The binder covers a largely helical surface of the regulatory protein RecX from Sphingobacteriales. This surface is rich in lysine and arginine, interspersed with exposed aromatic rings and a few acidic side chains.

Target sequence: MDIVKVRKIKLSLPQALEKIKHWCAYQERAHYETRGKLYDYGLSSSDIEEALAVLVSENYLNEERFAETFARGKFRIKQWGKNKIKAELKFKKVSDYSINKALKQIDHTDYRKTIEKLITRKLRETKEKVPYKKNYKVLQYLMSRGFEHDIVSDILKLKND

Starting design, a 90-residue minibinder: MVSPESLEEFRRLVQKLIEKAEAAGDEDALEELQEYLQGSENPNLTPEQFYDLVHEAGDVHQMLVARGIMEADPEMQELRDAAEDALFSQ

Here is the predicted structure of the unmutated complex.
């Protein structure tokens, strides 16, 4: 794979640990992302595993904490639905256990209110005049943001009445 | 201080992602990318804010690649590396 990034100057394990700890302290990091960063520092496979063990033992890395922080931020700030959050966390190689635990922390009432707000906004913004076509476009938009078809459909039915 | 060169490269790469998202009909990705492009127009953009924009755009890039909408663009990784070096070098 010739498009792989060229490795930077090789760091010693102590140099890499100092640098990676600062990088992890800036924001929560996935294990997968952190492994890639240590590889970019030029560490051997054994040194990468040692560095990861140190980061976990010193609580610089925590998969559950990463997943919870990620899910909370994407929902509250970006208004992502659970399906999109889940897909992104899977792409980042987070375990199903950590993903499910993180999604459970999203308050059901807040989640439903966000869907209602987005539906109302999108109904107002959509140019389509034919009601069932308009509802279809709104549904597709909400689903593309990761919101569940059944919840969105139910709310759309209520607004039609 | 974020260099004009880095900002110009960021905007060029994000425009490329916008074109791919638009062609694929990915309205959600398009909205996110347009927001990031607008954020880059902030004349007082800090290195921390620039790093965040590059990281967010990079996440969209990875999702577009994973969905088969585009191939991985090595310039995106080079930009992420440059932003990271500017923020975490010392």
């Amino acid at each position: 794979m010739d498009i792989v990034k060229v490795r930077k100057i090789k760091l010693s394990l102590p140099q890499a640990l100092e640098k990676i700890k600062h990088w992890c302290a800036y924001q929560e990091r996935a294990h997968y992302e952190t492994r890639g960063k240590l590889y970019d520092y030029g560490l051997s496979s054994s040194d990468i595993e040692e560095a990861l063990a140190v980061l976990v033992s010193e609580n610089y890395l925590n998969e559950e904490r990463f997943a919870e922080t990620f899910a909370r931020g994407k929902f509250r700030i970006k208004q992502w639905g659970k399906n999109k959050i889940k897909a992104e966390l899977k792409f980042k190689k987070v375990s199903d256990y950590s993903i499910n635990k993180a999604l459970k922390q999203i308050d059901h009432t807040d989640y439903r209110k966000t869907i209602e707000k987005l539906i109302t906004r999108k109904l107002r913004e959509t140019k389509e005049k034919v009601p069932y076509k308009k509802n279809y476009k709104v549904l597709q938009y909400l689903m593309s943001r990761g919101f569940e078809h059944d919840i969105v459909s139910d709310i759309l039915k209520l607004k039609n009445d | 201080m974020v260099s004009p060169e880095s900002l110009e490269e960021f905007r060029r790469l994000v425009q490329k992602l916008i074109e791919k998202a638009e062609a694929a009909g990915d309205e959600d990705a398009l909205e996110e990318l347009q927001e990031y492009l607008q954020g880059s127009e902030n004349p007082n953009l800090t290195p921390e804010q620039f790093y965040d924009l590059v990281h967010e755009a990079g996440d969209v890039h990875q999702m577009l690649v994973a969905r088969g909408i585009m191939e991985a663009d090595p310039e995106m990784q080079e930009l992420r590396d440059a932003a990271e070096d500017a923020l975490f070098s010392q």

All structures and binding outcomes described here are computed rather than measured.

In the starting design, acidic residues on binder helix 2 meet the target's Lys84, Lys122 and Arg145. Helix 3 runs from target Tyr26 to Phe91 and Lys92, while helix 4 lies against target His22, Trp23, Tyr26 and Lys37. This design is the first running best. Each variant makes its replacements in the binder that is the running best at that point.

## Variant 1

For D52Q with L87F, predicted binding to the target is about unchanged. Both positions contact target Tyr26: Gln52 on helix 3 hydrogen-bonds to it as the aspartate did, and Phe87 on helix 4 rests against it as the leucine did. The new side chains seem to do the same jobs as the old, and the starting design remains the running best.

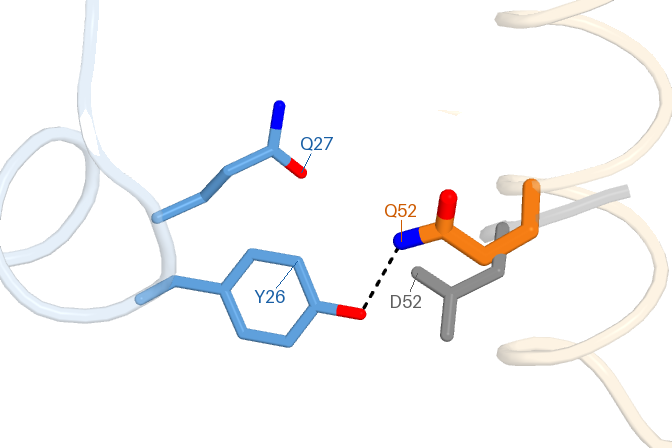
D52Q beside target Tyr26 and Gln27, with the old side chain in gray, the new one in orange and target residues in blue. Here and below, any dashes link polar atoms that lie close in one sampled model; the text follows the consensus of the predictions, so the two can differ.

## Variant 2

The M1G, H55E, M63R and L87F variant shows improved predicted binding. On helix 3, His55 only grazed the target, whereas Glu55 forms a salt bridge with target Arg29. Arg63 keeps the methionine's contact with target Glu88, though it brings a positive charge near target Lys84. Binder Phe87 stays against target Tyr26, and position 1 makes no lasting contact. The new salt bridge is a plausible contributor, but is not tested alone. All four replacements are carried forward.

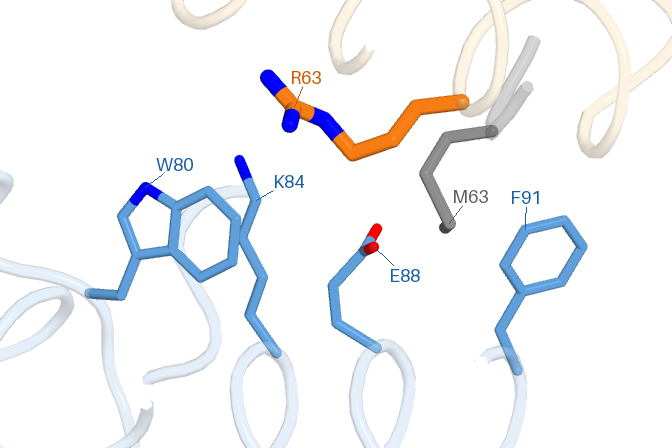
M63R with target Trp80, Lys84, Glu88 and Phe91.

## Variant 3

If E55D, E56D, R63Q and D81Q go ahead, the running best is predicted to be by far the better binder, so it is kept. Shortening the helix 3 glutamates at 55 and 56 breaks their salt bridges to target Arg29 and Lys78, which suggests that reach matters as well as charge. Binder Gln63 hydrogen-bonds to target Glu88, and Gln81 brushes target Lys37. The whole binder shifts, and its N-terminus meets that of the target.

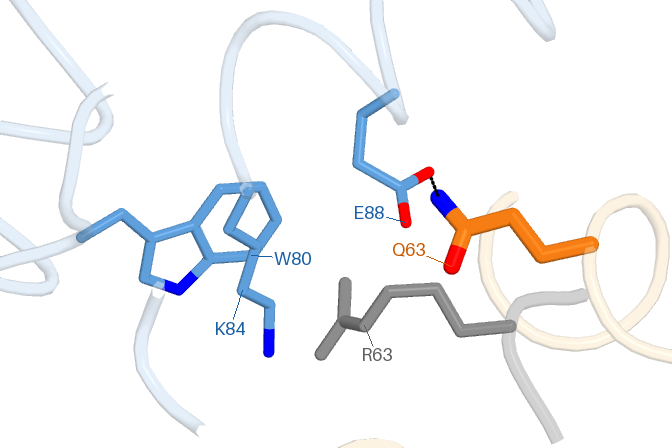
R63Q with target Trp80, Lys84 and Glu88.

## Variant 4

Per the model, binding after P47L and Q77K moves upward relative to the running best. Position 47 on helix 3 has no stable target contact before or after. On helix 4, Lys77 replaces an unengaged glutamine and pairs with target Asp40, despite the nearby target Lys8. Binder Glu84 also settles against target Trp23 and Lys37. Firmer anchoring of helix 4 may explain the gain, and both replacements are carried forward.

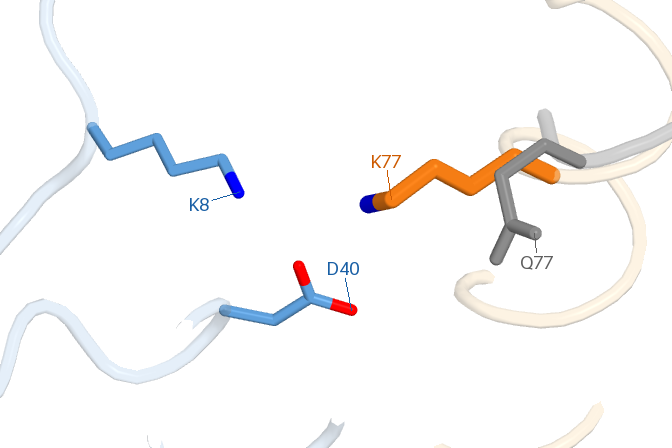
Q77K with target Lys8 and Asp40.

## Variant 5

For E31D, D52E, E55R and E56A, the direction of predicted binding is steeply downward. On helix 2, the shorter Asp31 loses the salt bridge to target Arg145 and the hydrogen bond to Tyr141. On helix 3, Arg55 and Ala56 cannot pair with target Arg29 and Lys78, although Glu52 still bonds to target Tyr26. The lost charge pairs probably account for the drop, and the running best stands.

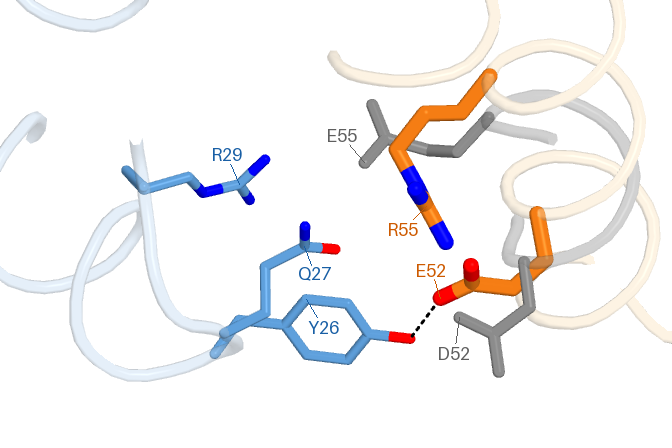
E55R and D52E with target Tyr26, Gln27 and Arg29.

## Variant 6

The D26N, D28E, Y51L and F88Y variant shows reduced predicted binding and is set aside. Binder Glu28 retains the salt bridge to target Lys84 but not to Arg145. Leu51, lacking the tyrosine's ring and hydroxyl, loses contact with target Trp23, Tyr26 and Arg29. Binder Tyr88 trades contact with target His22 for a hydrogen bond to Arg29, apparently too little compensation. Loop position 26 remains unengaged.

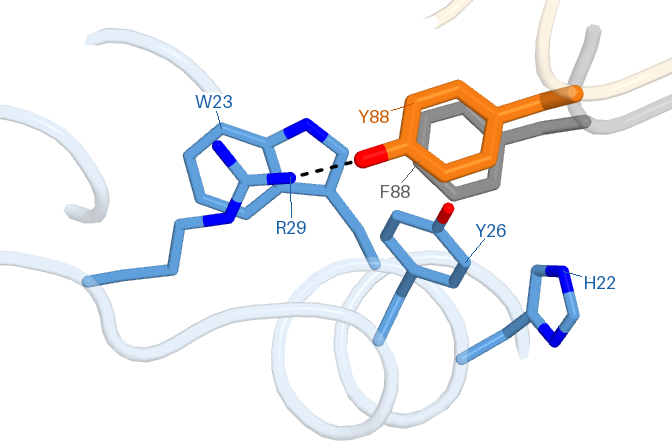
F88Y with target His22, Trp23, Tyr26 and Arg29.

## Variant 7

If E27D, Q62M, R63N and A66L are made, the running best is expected to remain much the stronger binder. Binder Asp27 no longer reaches target Lys122 or Tyr141. On helix 3, Asn63 gives up the arginine's contacts with target Trp80 and Glu88 and lies against Lys84 instead. Met62 touches target Glu88 and Phe91, while Leu66 moves from target Phe91 to Ala87. The binder shifts and loses further helix 2 salt bridges, which may outweigh any added hydrophobic contact. Nothing is carried forward.

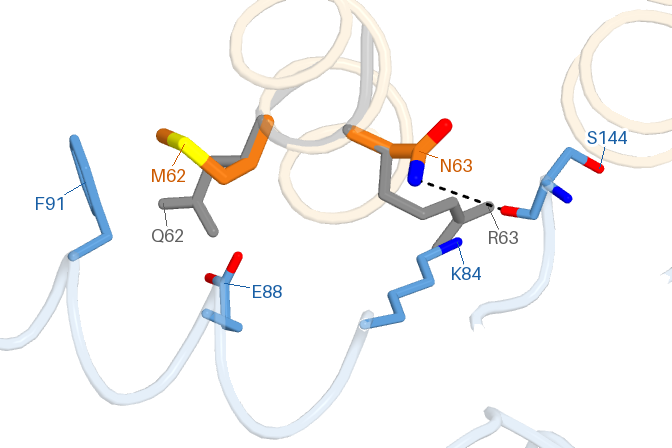
R63N and Q62M with target Lys84, Glu88, Phe91 and Ser144, the old binder superposed on the new pose.

## Variant 8

Modelled binding after D28G, Q62H, R80N and F87S falls far below that of the running best, which is retained. The variant cannot be placed reliably, so only the old contacts offer clues. Glycine removes the carboxylate that bridged target Lys84 and Arg145 and may loosen helix 2, while serine removes the ring that met target Tyr26. Binder Gln62 lay against target Phe91, and Arg80 had no regular partner.

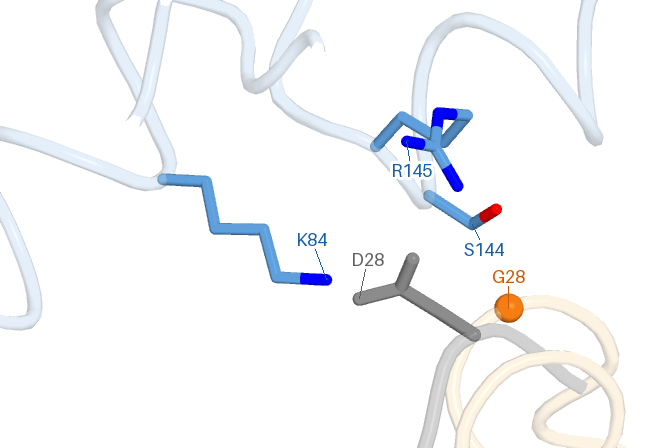
D28G with target Lys84, Ser144 and Arg145.

## Variant 9

For E27I, E31V, E55A and D59E, predicted binding heads sharply downward. Nonpolar side chains at binder positions 27, 31 and 55 forfeit salt bridges to target Lys122, Arg145 and Arg29, respectively, and find no stable contacts in return. Binder Glu59 preserves the aspartate's bridge to target Lys92, though close to Glu88. Stripping acids from a basic interface is the likely cause, and the variant is dropped.

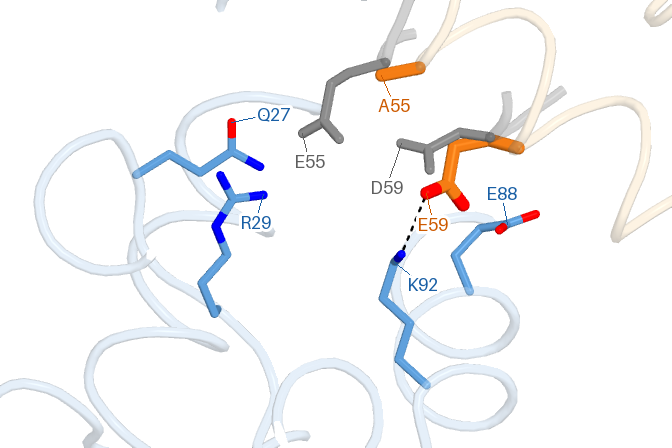
D59E and E55A with target Gln27, Arg29, Glu88 and Lys92.

## Variant 10

The Y36W, E48L, K77R and E84Q variant shows greatly reduced predicted binding, and its position on the target is uncertain. Leucine cannot repeat the hydrogen bond from binder Glu48 to target Tyr26, nor glutamine the salt bridge from binder Glu84 to target Lys37. Arg77 conserves the charge that faced target Asp40, and Trp36 enlarges a side chain that only skimmed target Lys78. Their effects cannot be separated, and none is kept.

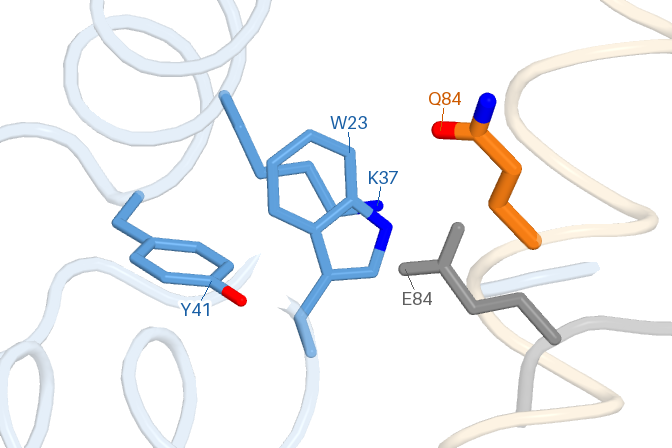
E84Q with target Trp23, Lys37 and Tyr41.

## Variant 11

If E55D, D59K, Q62M and E84W go ahead, the running best is predicted to bind far better than the variant, and so it stays. No dependable binding arrangement emerges. Binder Lys59 reverses the charge that paired with target Lys92, Trp84 puts a bulky neutral ring where an acid met target Lys37, and Asp55 shortens the reach toward target Arg29. Any of these could contribute, as could Met62, which replaces a glutamine resting on target Phe91.

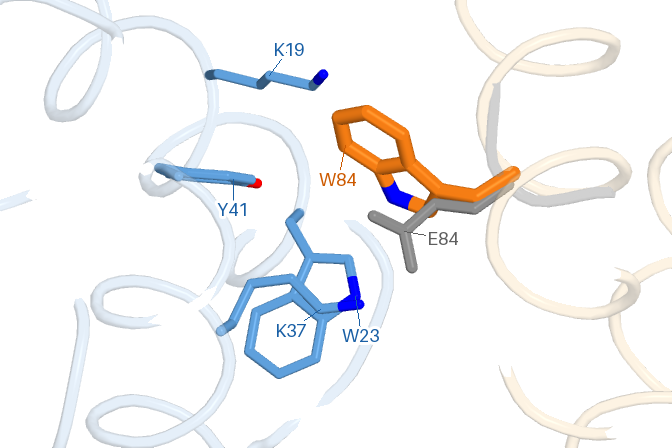
E84W with target Lys19, Trp23, Lys37 and Tyr41, the variant superposed on the earlier design's pose.

## Variant 12

Per the model, binding after E48K, E56A, F87D and S89E moves far downward. Target Tyr26 loses close partners, as binder Lys48 scarcely reaches it and Asp87 hydrogen-bonds to target His22 instead. Ala56 removes the bridge to target Lys78, while binder position 89 stays unengaged. The binder also shifts. Charged side chains seem a poor substitute for the ring at 87, and the running best is unchanged.

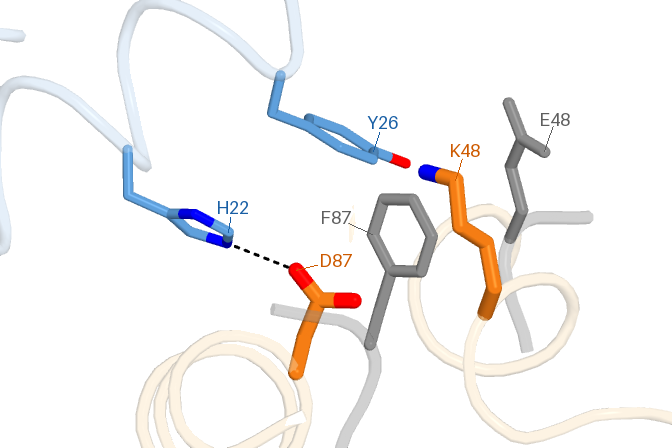
F87D and E48K with target His22 and Tyr26.

## Variant 13

For D52Q, D59E, A66K and D85E, the direction of predicted binding is upward. On helix 3, the longer Glu59 reaches target Lys74 as well as Lys92, despite the nearby Glu88. Binder Gln52 hydrogen-bonds to target Gln27 in addition to Tyr26, and Lys66 keeps the alanine's contact with target Phe91. On helix 4, Glu85 loses the bridge to target Lys19, while Arg80 gains one to target Glu33.

All four replacements are carried forward. D52Q and D59E appeared earlier in variants that brought no gain, so any benefit from their added contacts may depend on the accompanying residues.

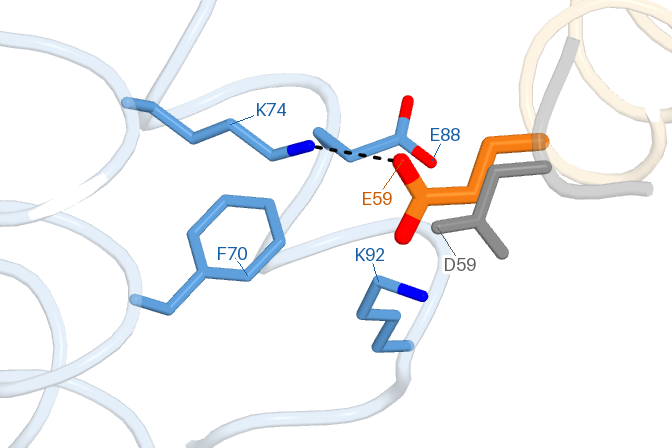
D59E with target Phe70, Lys74, Glu88 and Lys92.

## Variant 14

The D28E, E32D, E48R and E78Q variant shows weaker computed binding and is not adopted. On helix 2, Glu28 holds both target Lys84 and Arg145 and adds a hydrogen bond to Trp80, while Asp32 switches from target Lys84 to Lys78. Binder Arg48 largely loses target Tyr26, and Gln78 remains unengaged. Helix 3 also loses contacts with target Gln27, Phe91 and Lys92, which may outweigh the gains at position 28.

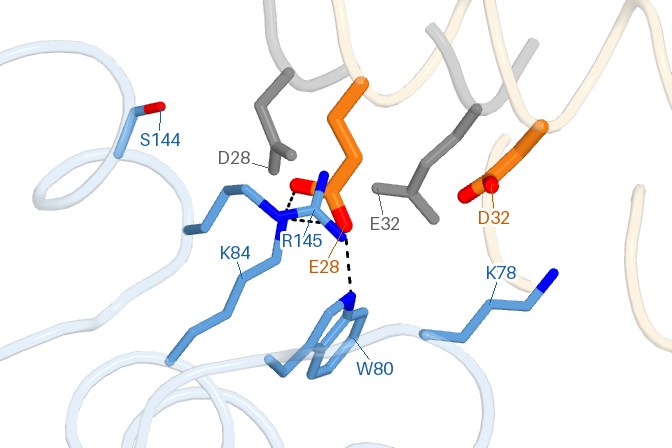
D28E and E32D with target Lys78, Trp80, Lys84, Ser144 and Arg145.

## Variant 15

If D28V, E31R, E59Y and K66R are made, the running best is expected to be the far better binder, and it is retained. The variant has no reliable placement. Val28 and Tyr59 remove acids that each paired with basic target residues, and Arg31 puts a positive charge where glutamate met target Arg145. Lost charge complementarity is a likelier explanation than the conservative change at binder position 66, beside target Phe91.

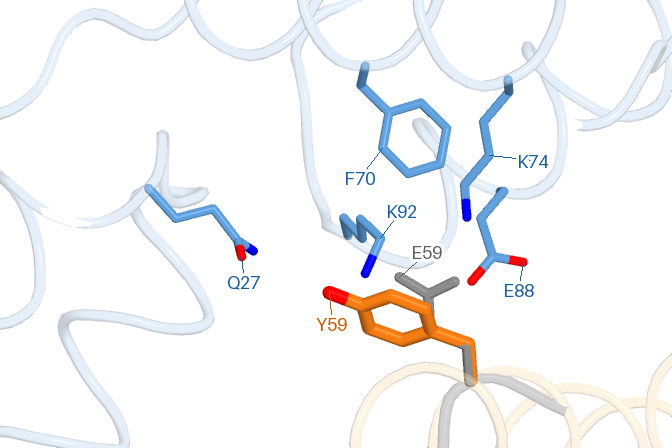
E59Y with target Gln27, Phe70, Lys74, Glu88 and Lys92, the variant superposed on the earlier design's pose.

## Variant 16

Modelled binding after E55M, Q62R, E84S and F87L moves sharply downward, and the new contacts cannot be assigned with confidence. Binder Met55 and Ser84 lack the charges that paired with target Arg29 and Lys37, a probable cause. Arg62 alters the side chain beside target Phe91, and Leu87 restores the starting residue beside target Tyr26. The running best stands.

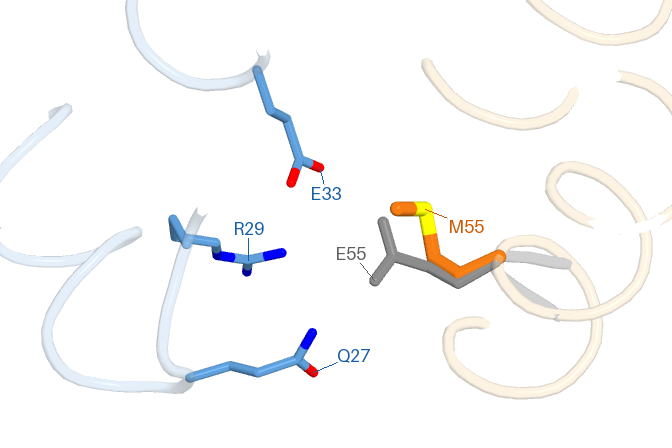
E55M with target Gln27, Arg29 and Glu33, the variant superposed on the earlier design's pose.

## Final design

Variant 13 is the overall best, with a confidently modelled interface and far better predicted binding than the start. It carries M1G, P47L, D52Q, H55E, D59E, M63R, A66K, Q77K, D85E and L87F.

Final sequence: GVSPESLEEFRRLVQKLIEKAEAAGDEDALEELQEYLQGSENPNLTLEQFYQLVEEAGEVHQRLVKRGIMEADPEMKELRDAAEEAFFSQ

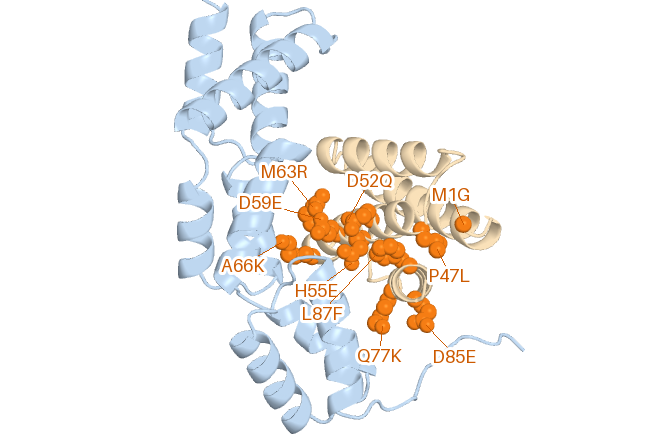
The final complex, with the target in pale blue, the binder in pale orange and side chains that differ from the start as orange spheres.

The predictions favor acids that reach the target's basic side chains. On helix 2, Asp28, Glu31 and Glu32 engage target Lys84 and Arg145. On helix 3, Glu55 pairs with target Arg29, Glu56 with target Lys78, and Glu59 with target Lys74 and Lys92. On helix 4, Glu84 meets target Lys37. Positive charge fits where the target is acidic, with binder Arg63, Lys77 and Arg80 facing target Glu88, Asp40 and Glu33, respectively.

They also favor covering the target's exposed rings. Binder Tyr51, Phe87 and Phe88 surround target Tyr26 with aromatic side chains, while Glu48 and Gln52 supply hydrogen bonds to it. Binder Gln62 and Lys66 lie against target Phe91.

The predictions disfavor variants that shorten, neutralize or reverse the binder's glutamates at 31 and 55, shorten or remove the one at 56, remove the acid at 28, 48, 59 or 84, or lose the ring at 51 or 87. Because every variant combines replacements, these preferences are best supported where they recur, as at binder Glu31, Glu55 and Glu84.